# Designing a minibinder against THEM4

The target is acyl-coenzyme A thioesterase THEM4.

Target sequence: MESSFECRDDYEGYPGQLHGGVIAMLLDGVMTNCLFATGRVAVTAELGIRYLHPVRTNVPALVRARVERARTRLQIVVAELIQDGKVKARASAKFLEASKPRSPQAPKPKAPSVNG

Starting binder sequence: GKKEKEEGYGVTVTIKYLSPQSDPAVLLKILEEVFPNKQPEELEPETITLEFIDKKGKKVTVIVTIEVDN

Modelled complex:
Amino acid sequence: MESSFECRDDYEGYPGQLHGGVIAMLLDGVMTNCLFATGRVAVTAELGIRYLHPVRTNVPALVRARVERARTRLQIVVAELIQDGKVKARASAKFLEASKPRSPQAPKPKAPSVNG
Amino acid sequence: GKKEKEEGYGVTVTIKYLSPQSDPAVLLKILEEVFPNKQPEELEPETITLEFIDKKGKKVTVIVTIEVDN
Repeated sequence: MESSFECRDDYEGYPGQLHGGVIAMLLDGVMTNCLFATGRVAVTAELGIRYLHPVRTNVPALVRARVERARTRLQIVVAELIQDGKVKARASAKFLEASKPRSPQAPKPKAPSVNG
Repeated sequence: GKKEKEEGYGVTVTIKYLSPQSDPAVLLKILEEVFPNKQPEELEPETITLEFIDKKGKKVTVIVTIEVDN
């Protein structure tokens, strides 16, 4: 999954630099949306952000994510923020997919079985 | 070829939710504690335990680890 972000200077931490918290919110968002696009509902157990270079404001950023590992209830998603062809930050997240409830033996059925 | 001087650094912020959840408001509060008036290049290595109350009144505990490459 990919998206472009305009890095408006409303989001600066220092002049000309995107706020580190904004970077994390962007990467978390793209990773979450990447997983939702697979039709999964999950919650975050862990989020890691590696900051490599300052992200410049007023320069478009490409933010992209992919599922790196998928198991029954555990998904590992990774993401990158890229400006001018350089990776400025990387992220990873561990998502725990909501388990479908096992149907415990339901309360006494109210209707007889009519299976054909 | 081009010659570029990179002003790179290596700072990793890891947030572990002891009770997994994806509420963006909780993440925002965590990030405000990590970056009150600092950028990533100014962070120092540390481990922080933060506690919040979610929308349902439940305590949310997170462990934030900050690691810095030399």

Every structure and binding outcome here is a computed prediction, untested by experiment.

1. The first candidate carries Y9F, Q21D and P36S, all in binder loops. Y9 lies against target Y51, L52, H53 and P54, Q21 makes a backbone hydrogen bond with target T44, and P36 has no steady contact. Predicted affinity rises, and this becomes the running best. F9 and D21 keep their predecessors' contacts, S36 grazes target H19, and binder S22 loses a hydrogen bond to target T44 but settles against V43. The hydroxyl at position 9 seems dispensable, though no single mutation can claim the gain.

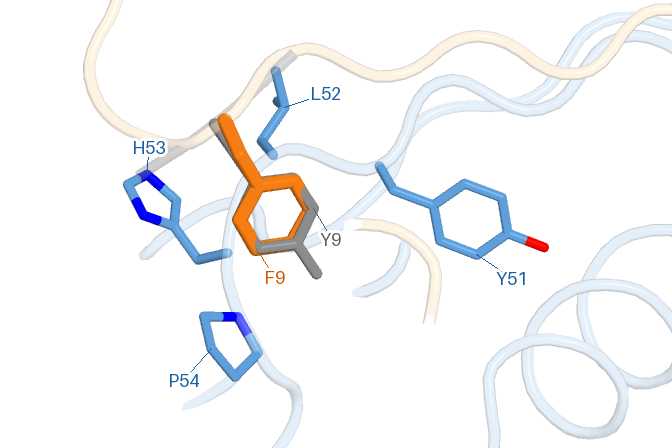
Y9F beside target Y51, L52, H53 and P54, with the old side chain gray, the new one orange and target residues blue. Here and below, any dashes link polar atoms that lie close in one sampled model; a bond that most other predictions lack is treated as absent in the text.

2. Next come E7Y, I15N and Q39L. In the running best, E7 has a backbone hydrogen bond to target H53, and I15, in the first strand, pairs with and rests on target L47. Q39 touches target G13, Y14 and H19 and bonds to the backbone of L18 and G20. Predicted affinity falls sharply. No reliable pose emerges, so the cause is uncertain, but a polar asparagine against target L47 is a plausible culprit.

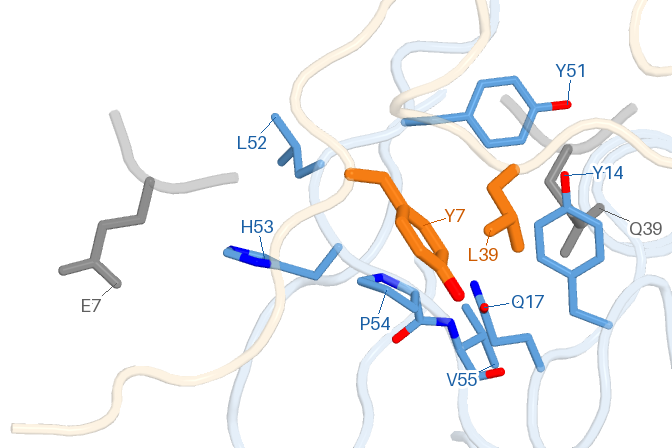
Q39L and E7Y, laid onto the earlier pose, with target Y14, Q17 and Y51 through V55.

3. F9Q, S22V and Q39R alter the binder's contacts with target Y51 through P54, V43 and the loop around Y14, respectively. Predicted affinity is lower. Q9 and V22 find no steady partner, R39 keeps only target Y14, and binder D21 loses its bond to target T44. Weakening several loop contacts at once probably explains the drop.

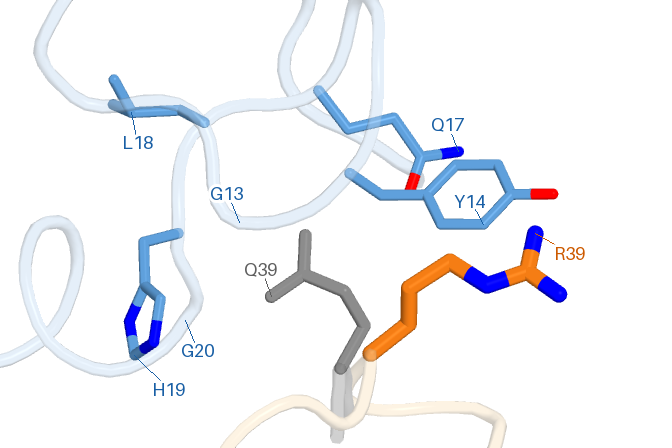
Q39R with target G13, Y14 and Q17 through G20.

4. This candidate combines G8E, P20E and L28I. Binder P20 rests on target V43 and A45, while G8 only brushes target L52 and H53, and L28 brushes M25. Predicted affinity falls. E8 and I28 make fuller contact, but E20 hardly reaches the target, and neighboring D21 and S22 let go of target T44 and V43. Proline's rigid ring may hold this loop in shape.

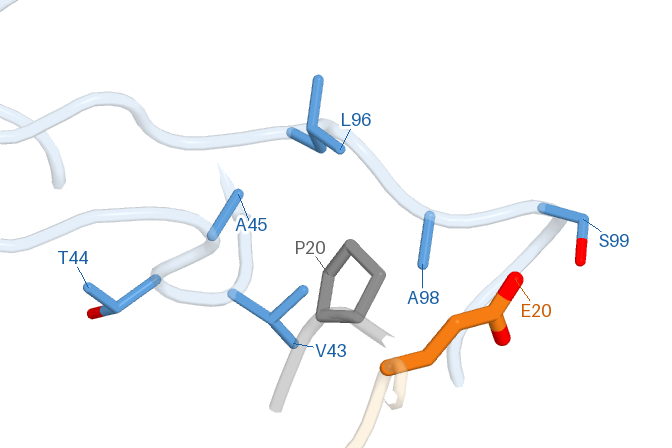
P20E near target V43, T44, A45, L96 and S99.

5. E7L, V11I and D21H replace residues that make backbone hydrogen bonds to target H53, Y51 and T44, respectively. The result is lower predicted affinity. I11 and H21 keep their bonds, whereas L7 merely skims target L52 and H53. The contacts do not clearly explain the decline.

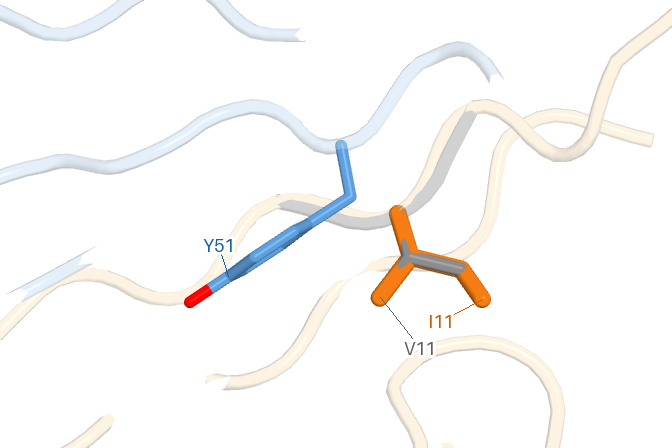
V11I beside target Y51.

6. L28M changes a residue of the binder's second helix that grazes target M25, and E42L changes a loop residue that lies against target Y14 and hydrogen-bonds to it. Predicted affinity is about the same, so neither is kept. M28 sits more fully on target M25, but L42 scarcely meets Y14, and binder Q39 loses its bonds to target L18 and G20. Gains and losses may cancel, or those polar contacts may count for little.

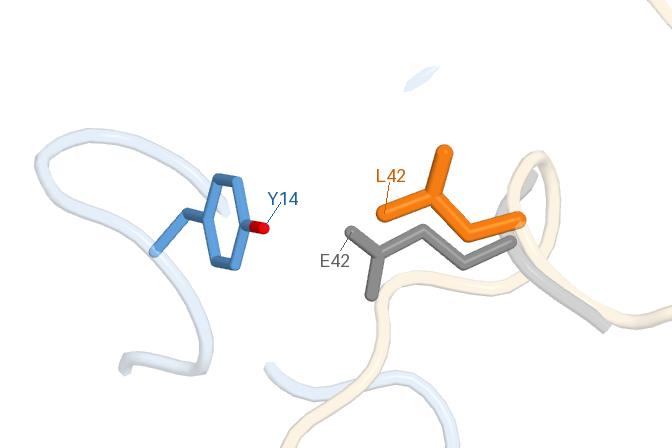
E42L beside target Y14.

7. E6W and E41L replace binder glutamates, the first salt-bridged to target R50 and the second hydrogen-bonded to target Q17. Predicted affinity holds level, and the running best stands. L41 makes no steady contact. W6 lies along target Y51 through P54, while binder F9 loses its hold on Y51 and L52, suggesting that the rings compete for one surface.

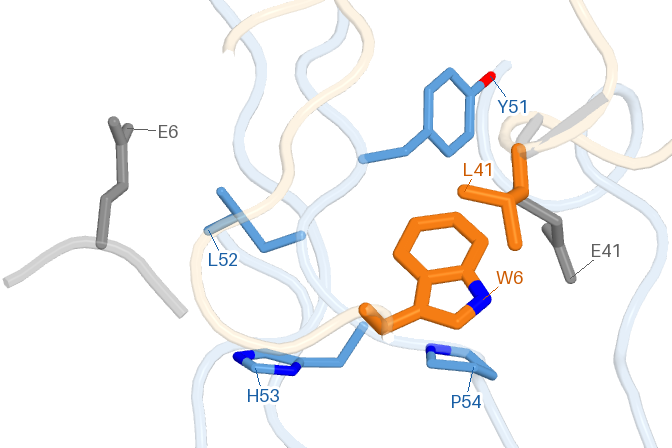
E6W and E41L with target Y51 through P54, the old binder laid onto the new pose.

8. Here the mutations are P20A and F35L. P20 sits on target V43 and A45, and F35, in the second helix, spans target H19, G20, G21 and Y51. Predicted affinity falls. A20 only grazes target T44, binder D21 loses its bond there, and L35 reaches just G20. Glycines leave backbone exposed, which a flat ring probably covers better than leucine, though losing the proline could matter as much.

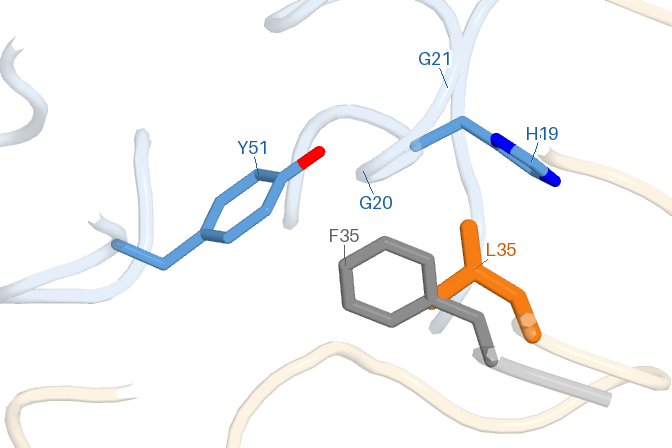
F35L with target H19, G20, G21 and Y51.

9. F9Y restores the starting tyrosine, alongside D21S and Q39E. F9 covers target Y51 through P54, D21 bonds to T44, and Q39 bonds to L18 and G20. Predicted affinity comes out lower. Y9 and S21 preserve their contacts, while E39 retains only target G13 and Y14. Glutamate cannot donate hydrogen bonds as glutamine does, and its charge may sit poorly near backbone carbonyls, but the other mutations could contribute.

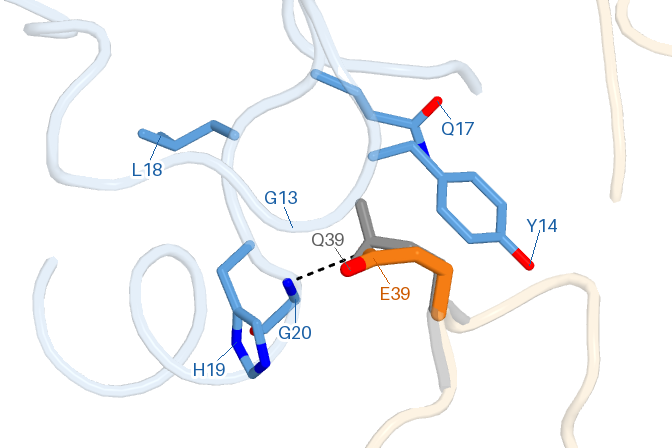
Q39E near target G13, Y14 and Q17 through G20.

10. V13S, F35Y and E41K arrive together. Binder V13 pairs with target I49 and touches Y51, F35 covers target H19 through G21 and Y51, and E41 bonds to Q17. Predicted affinity is far lower, and the binder cannot be placed with confidence. One possibility is that the hydroxyls of S13 and Y35 would be buried near target Y51 without hydrogen-bond partners.

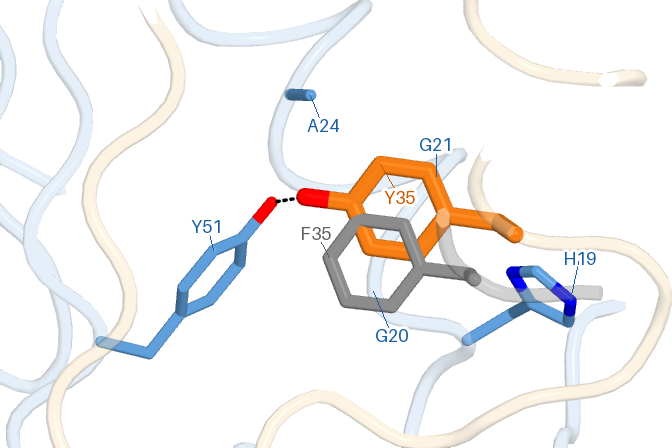
F35Y with target H19, G20, G21, A24 and Y51.

11. This candidate pairs T12E with N37F. T12, in the first strand, hydrogen-bonds to target R50, and loop residue N37 brushes target Y14. Predicted affinity is essentially unchanged, and neither mutation carries forward. E12 forms a salt bridge with target R50, while F37 still only brushes Y14. The bridge may gain little over the old bond because charged groups must shed water to pair.

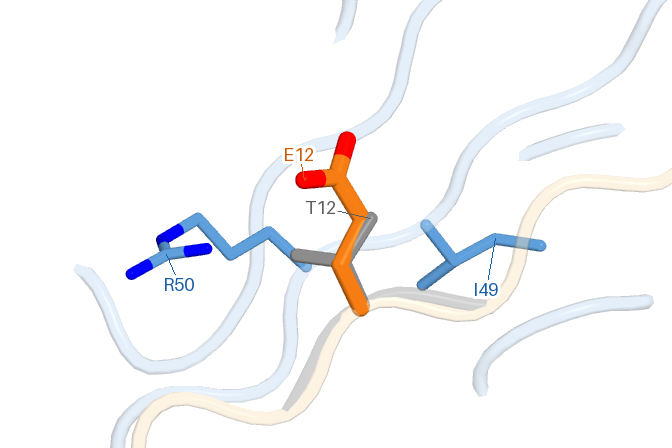
T12E beside target I49 and R50.

12. The mutations are G8L, Y17V and E42D. G8 skims target L52 and H53, Y17 in the first strand lies over target T44 and A45, and E42 bonds to target Y14. Predicted affinity falls steeply. L8 gains contact and D42 keeps its own, but V17 retains only the backbone bond to target A45. Hydrogen bonds to target T44, R50 and Q17 also disappear. Valine is probably too short to replace the ring.

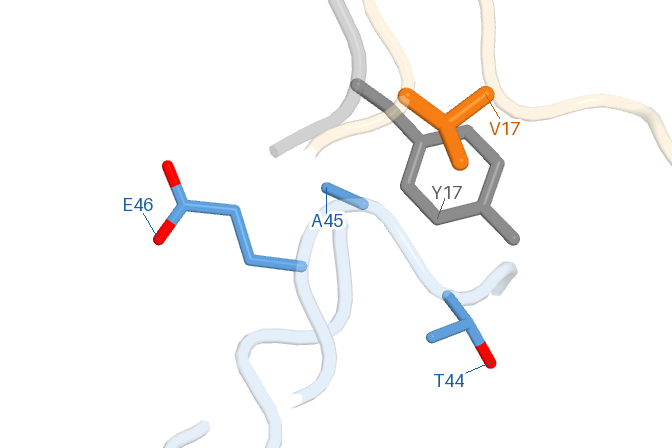
Y17V with target T44, A45 and E46.

13. K16R and Y17R change strand neighbors: K16 lightly touches target A45 and E46, and Y17 covers T44 and A45. Predicted affinity is lower. R16 gains a salt bridge with target E46, but R17 keeps only its backbone bond, and binder D21 and S22 detach. As with valine, the pattern suggests that the tyrosine ring supports the loop that follows it.

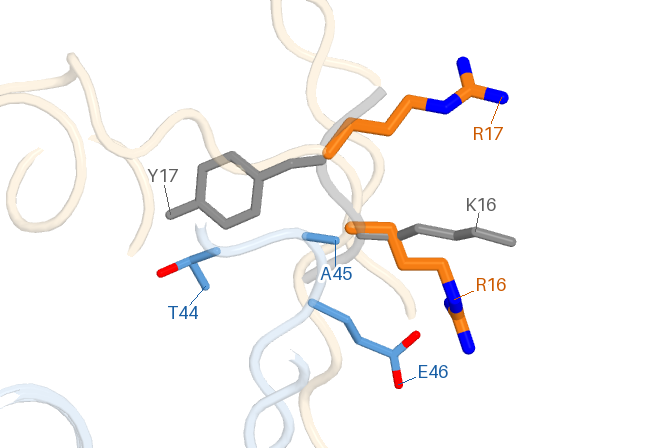
Y17R and K16R beside target T44, A45 and E46.

14. Next are V11A, K16Y and L27Y. V11 pairs with target Y51, K16 grazes A45 and E46, and L27, in the second helix, nestles against target M25, D28 and L47. Predicted affinity falls a long way. A11 stays paired, Y16 meets target E46, and Y27 adds a bond to the backbone of target A24, yet binder D21 and S22 lose their contacts. The bulkier Y27 may nudge the binder out of position, although its effect is not isolated.

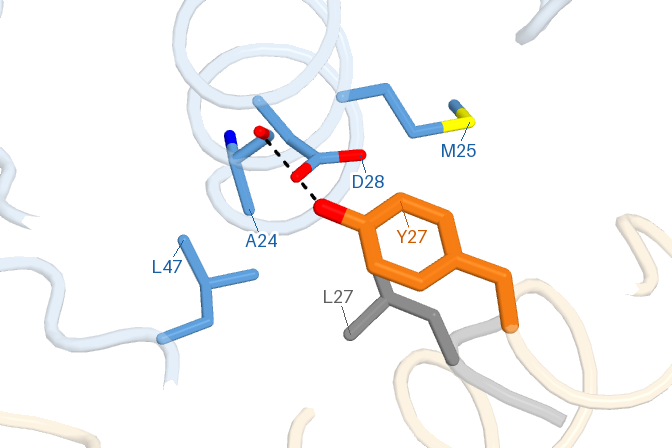
L27Y among target A24, M25, D28 and L47.

15. P20E and E42L now appear together, replacing the proline on target V43 and A45 and the glutamate bonded to target Y14. Predicted affinity falls. L42 touches Y14 without a hydrogen bond, E20 only skims V43, and binder D21 and S22 again release target T44 and V43. The recurrence with a different companion mutation strengthens the case that proline organizes this loop.

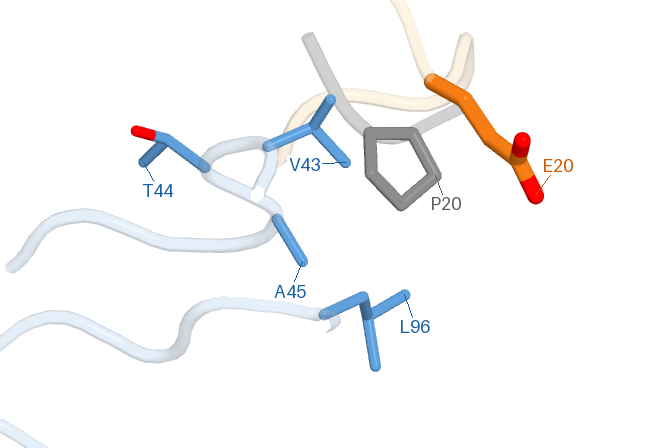
P20E with target V43, T44, A45 and L96.

16. F9I, T14G and I15Y lie in and just before the first strand. F9 covers target Y51 through P54, T14 touches E46, and I15 pairs with L47. Predicted affinity is much lower. G14 makes little contact, and the strand slips by two residues: binder I9 now pairs with target Y51, V11 with I49, and Y15 with A45. Side chains apparently help set the alignment, even where backbone makes the bonds.

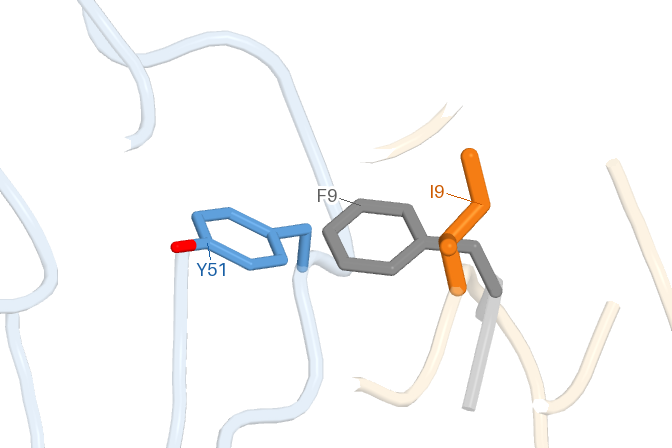
F9I beside target Y51, the old binder laid onto the new pose.

17. E6R, E7R and N70D change charges near the binder's ends. E6 forms a salt bridge with target R50, E7 has a backbone bond to H53, and N70 has no steady partner. Predicted affinity stays about level, leaving the running best in place. None of the new residues holds the target, so the old contacts seem dispensable.

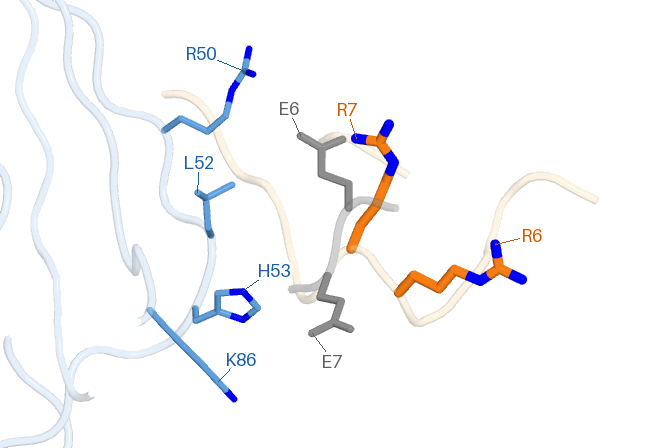
E7R and E6R with target R50, L52, H53 and K86.

18. E7Y and Q39Y put tyrosines into binder loops. E7 bonds to target H53, while Q39 touches target G13, Y14 and H19 and bonds to L18 and G20. Predicted affinity is higher, making this the running best. Y7 keeps the backbone bond, Y39 exchanges the glutamine's contacts for a place against target Q17, and binder E42 leaves target Y14. The contacts offer no obvious explanation, and neither tyrosine can take sole credit.

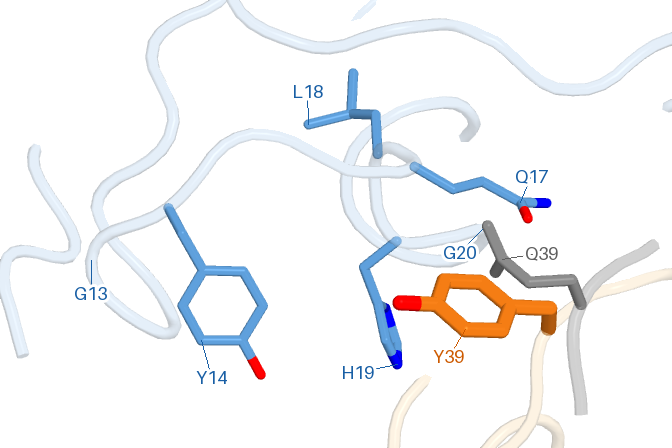
Q39Y near target G13, Y14 and Q17 through G20.

19. This candidate makes Y7F, P20Y and L31W. Y7 bonds to target H53, P20 rests on V43, A45 and L96, and L31, in the second helix, fits against target G21, A24 and M25. Predicted affinity falls sharply. F7 and Y20 make only glancing contact, and W31 swaps target M25 for I49. Binder L27 leaves target L47, and D21 and S22 detach. Tryptophan may crowd the helix while the missing proline loosens the loop.

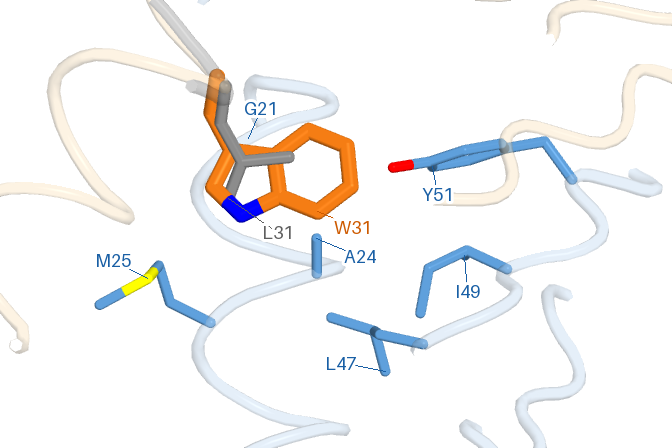
L31W among target G21, A24, M25, L47, I49 and Y51.

The best design overall is candidate 18, which carries E7Y, Y9F, Q21D, P36S and Q39Y. Its predicted affinity is far higher than the starting binder's, and its interface is modelled with confidence.

Final binder sequence: GKKEKEYGFGVTVTIKYLSPDSDPAVLLKILEEVFSNKYPEELEPETITLEFIDKKGKKVTVIVTIEVDN

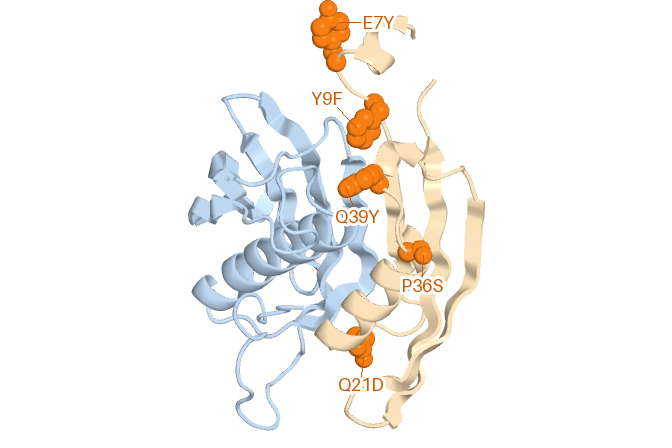
The final complex, with the target pale blue, the binder pale orange and side chains that differ from the start as orange spheres.

The predictions favor a binder that lays a strand along the target's own, with binder positions 9, 11, 13, 15 and 17 pairing through backbone with target L52, Y51, I49, L47 and A45. The favored pattern has aromatic rings at the ends, F9 and Y17, and the branched hydrophobics V11, V13 and I15 between them. Just beyond, binder P20 appears to position D21 for its backbone bond to target T44. Every candidate seen to lose that bond has lower predicted affinity.

On the binder's second helix, the predictions favor leucines at 27 and 31 and phenylalanine at 35, covering the target helix from G20 to D28. Tyrosines at binder positions 7 and 39 are favored as a pair, while positions 6, 12, 37 and 70 appear tolerant of change.

They disfavor replacing binder P20, removing the rings at 9 or 17, making 13 or 15 polar, and putting large aromatics at 27 or 31, although each warning comes from mutations made in combination. No candidate that adds a salt bridge raises predicted affinity, so this target seems to reward an aligned strand and well-fitted nonpolar side chains more than extra charge pairs.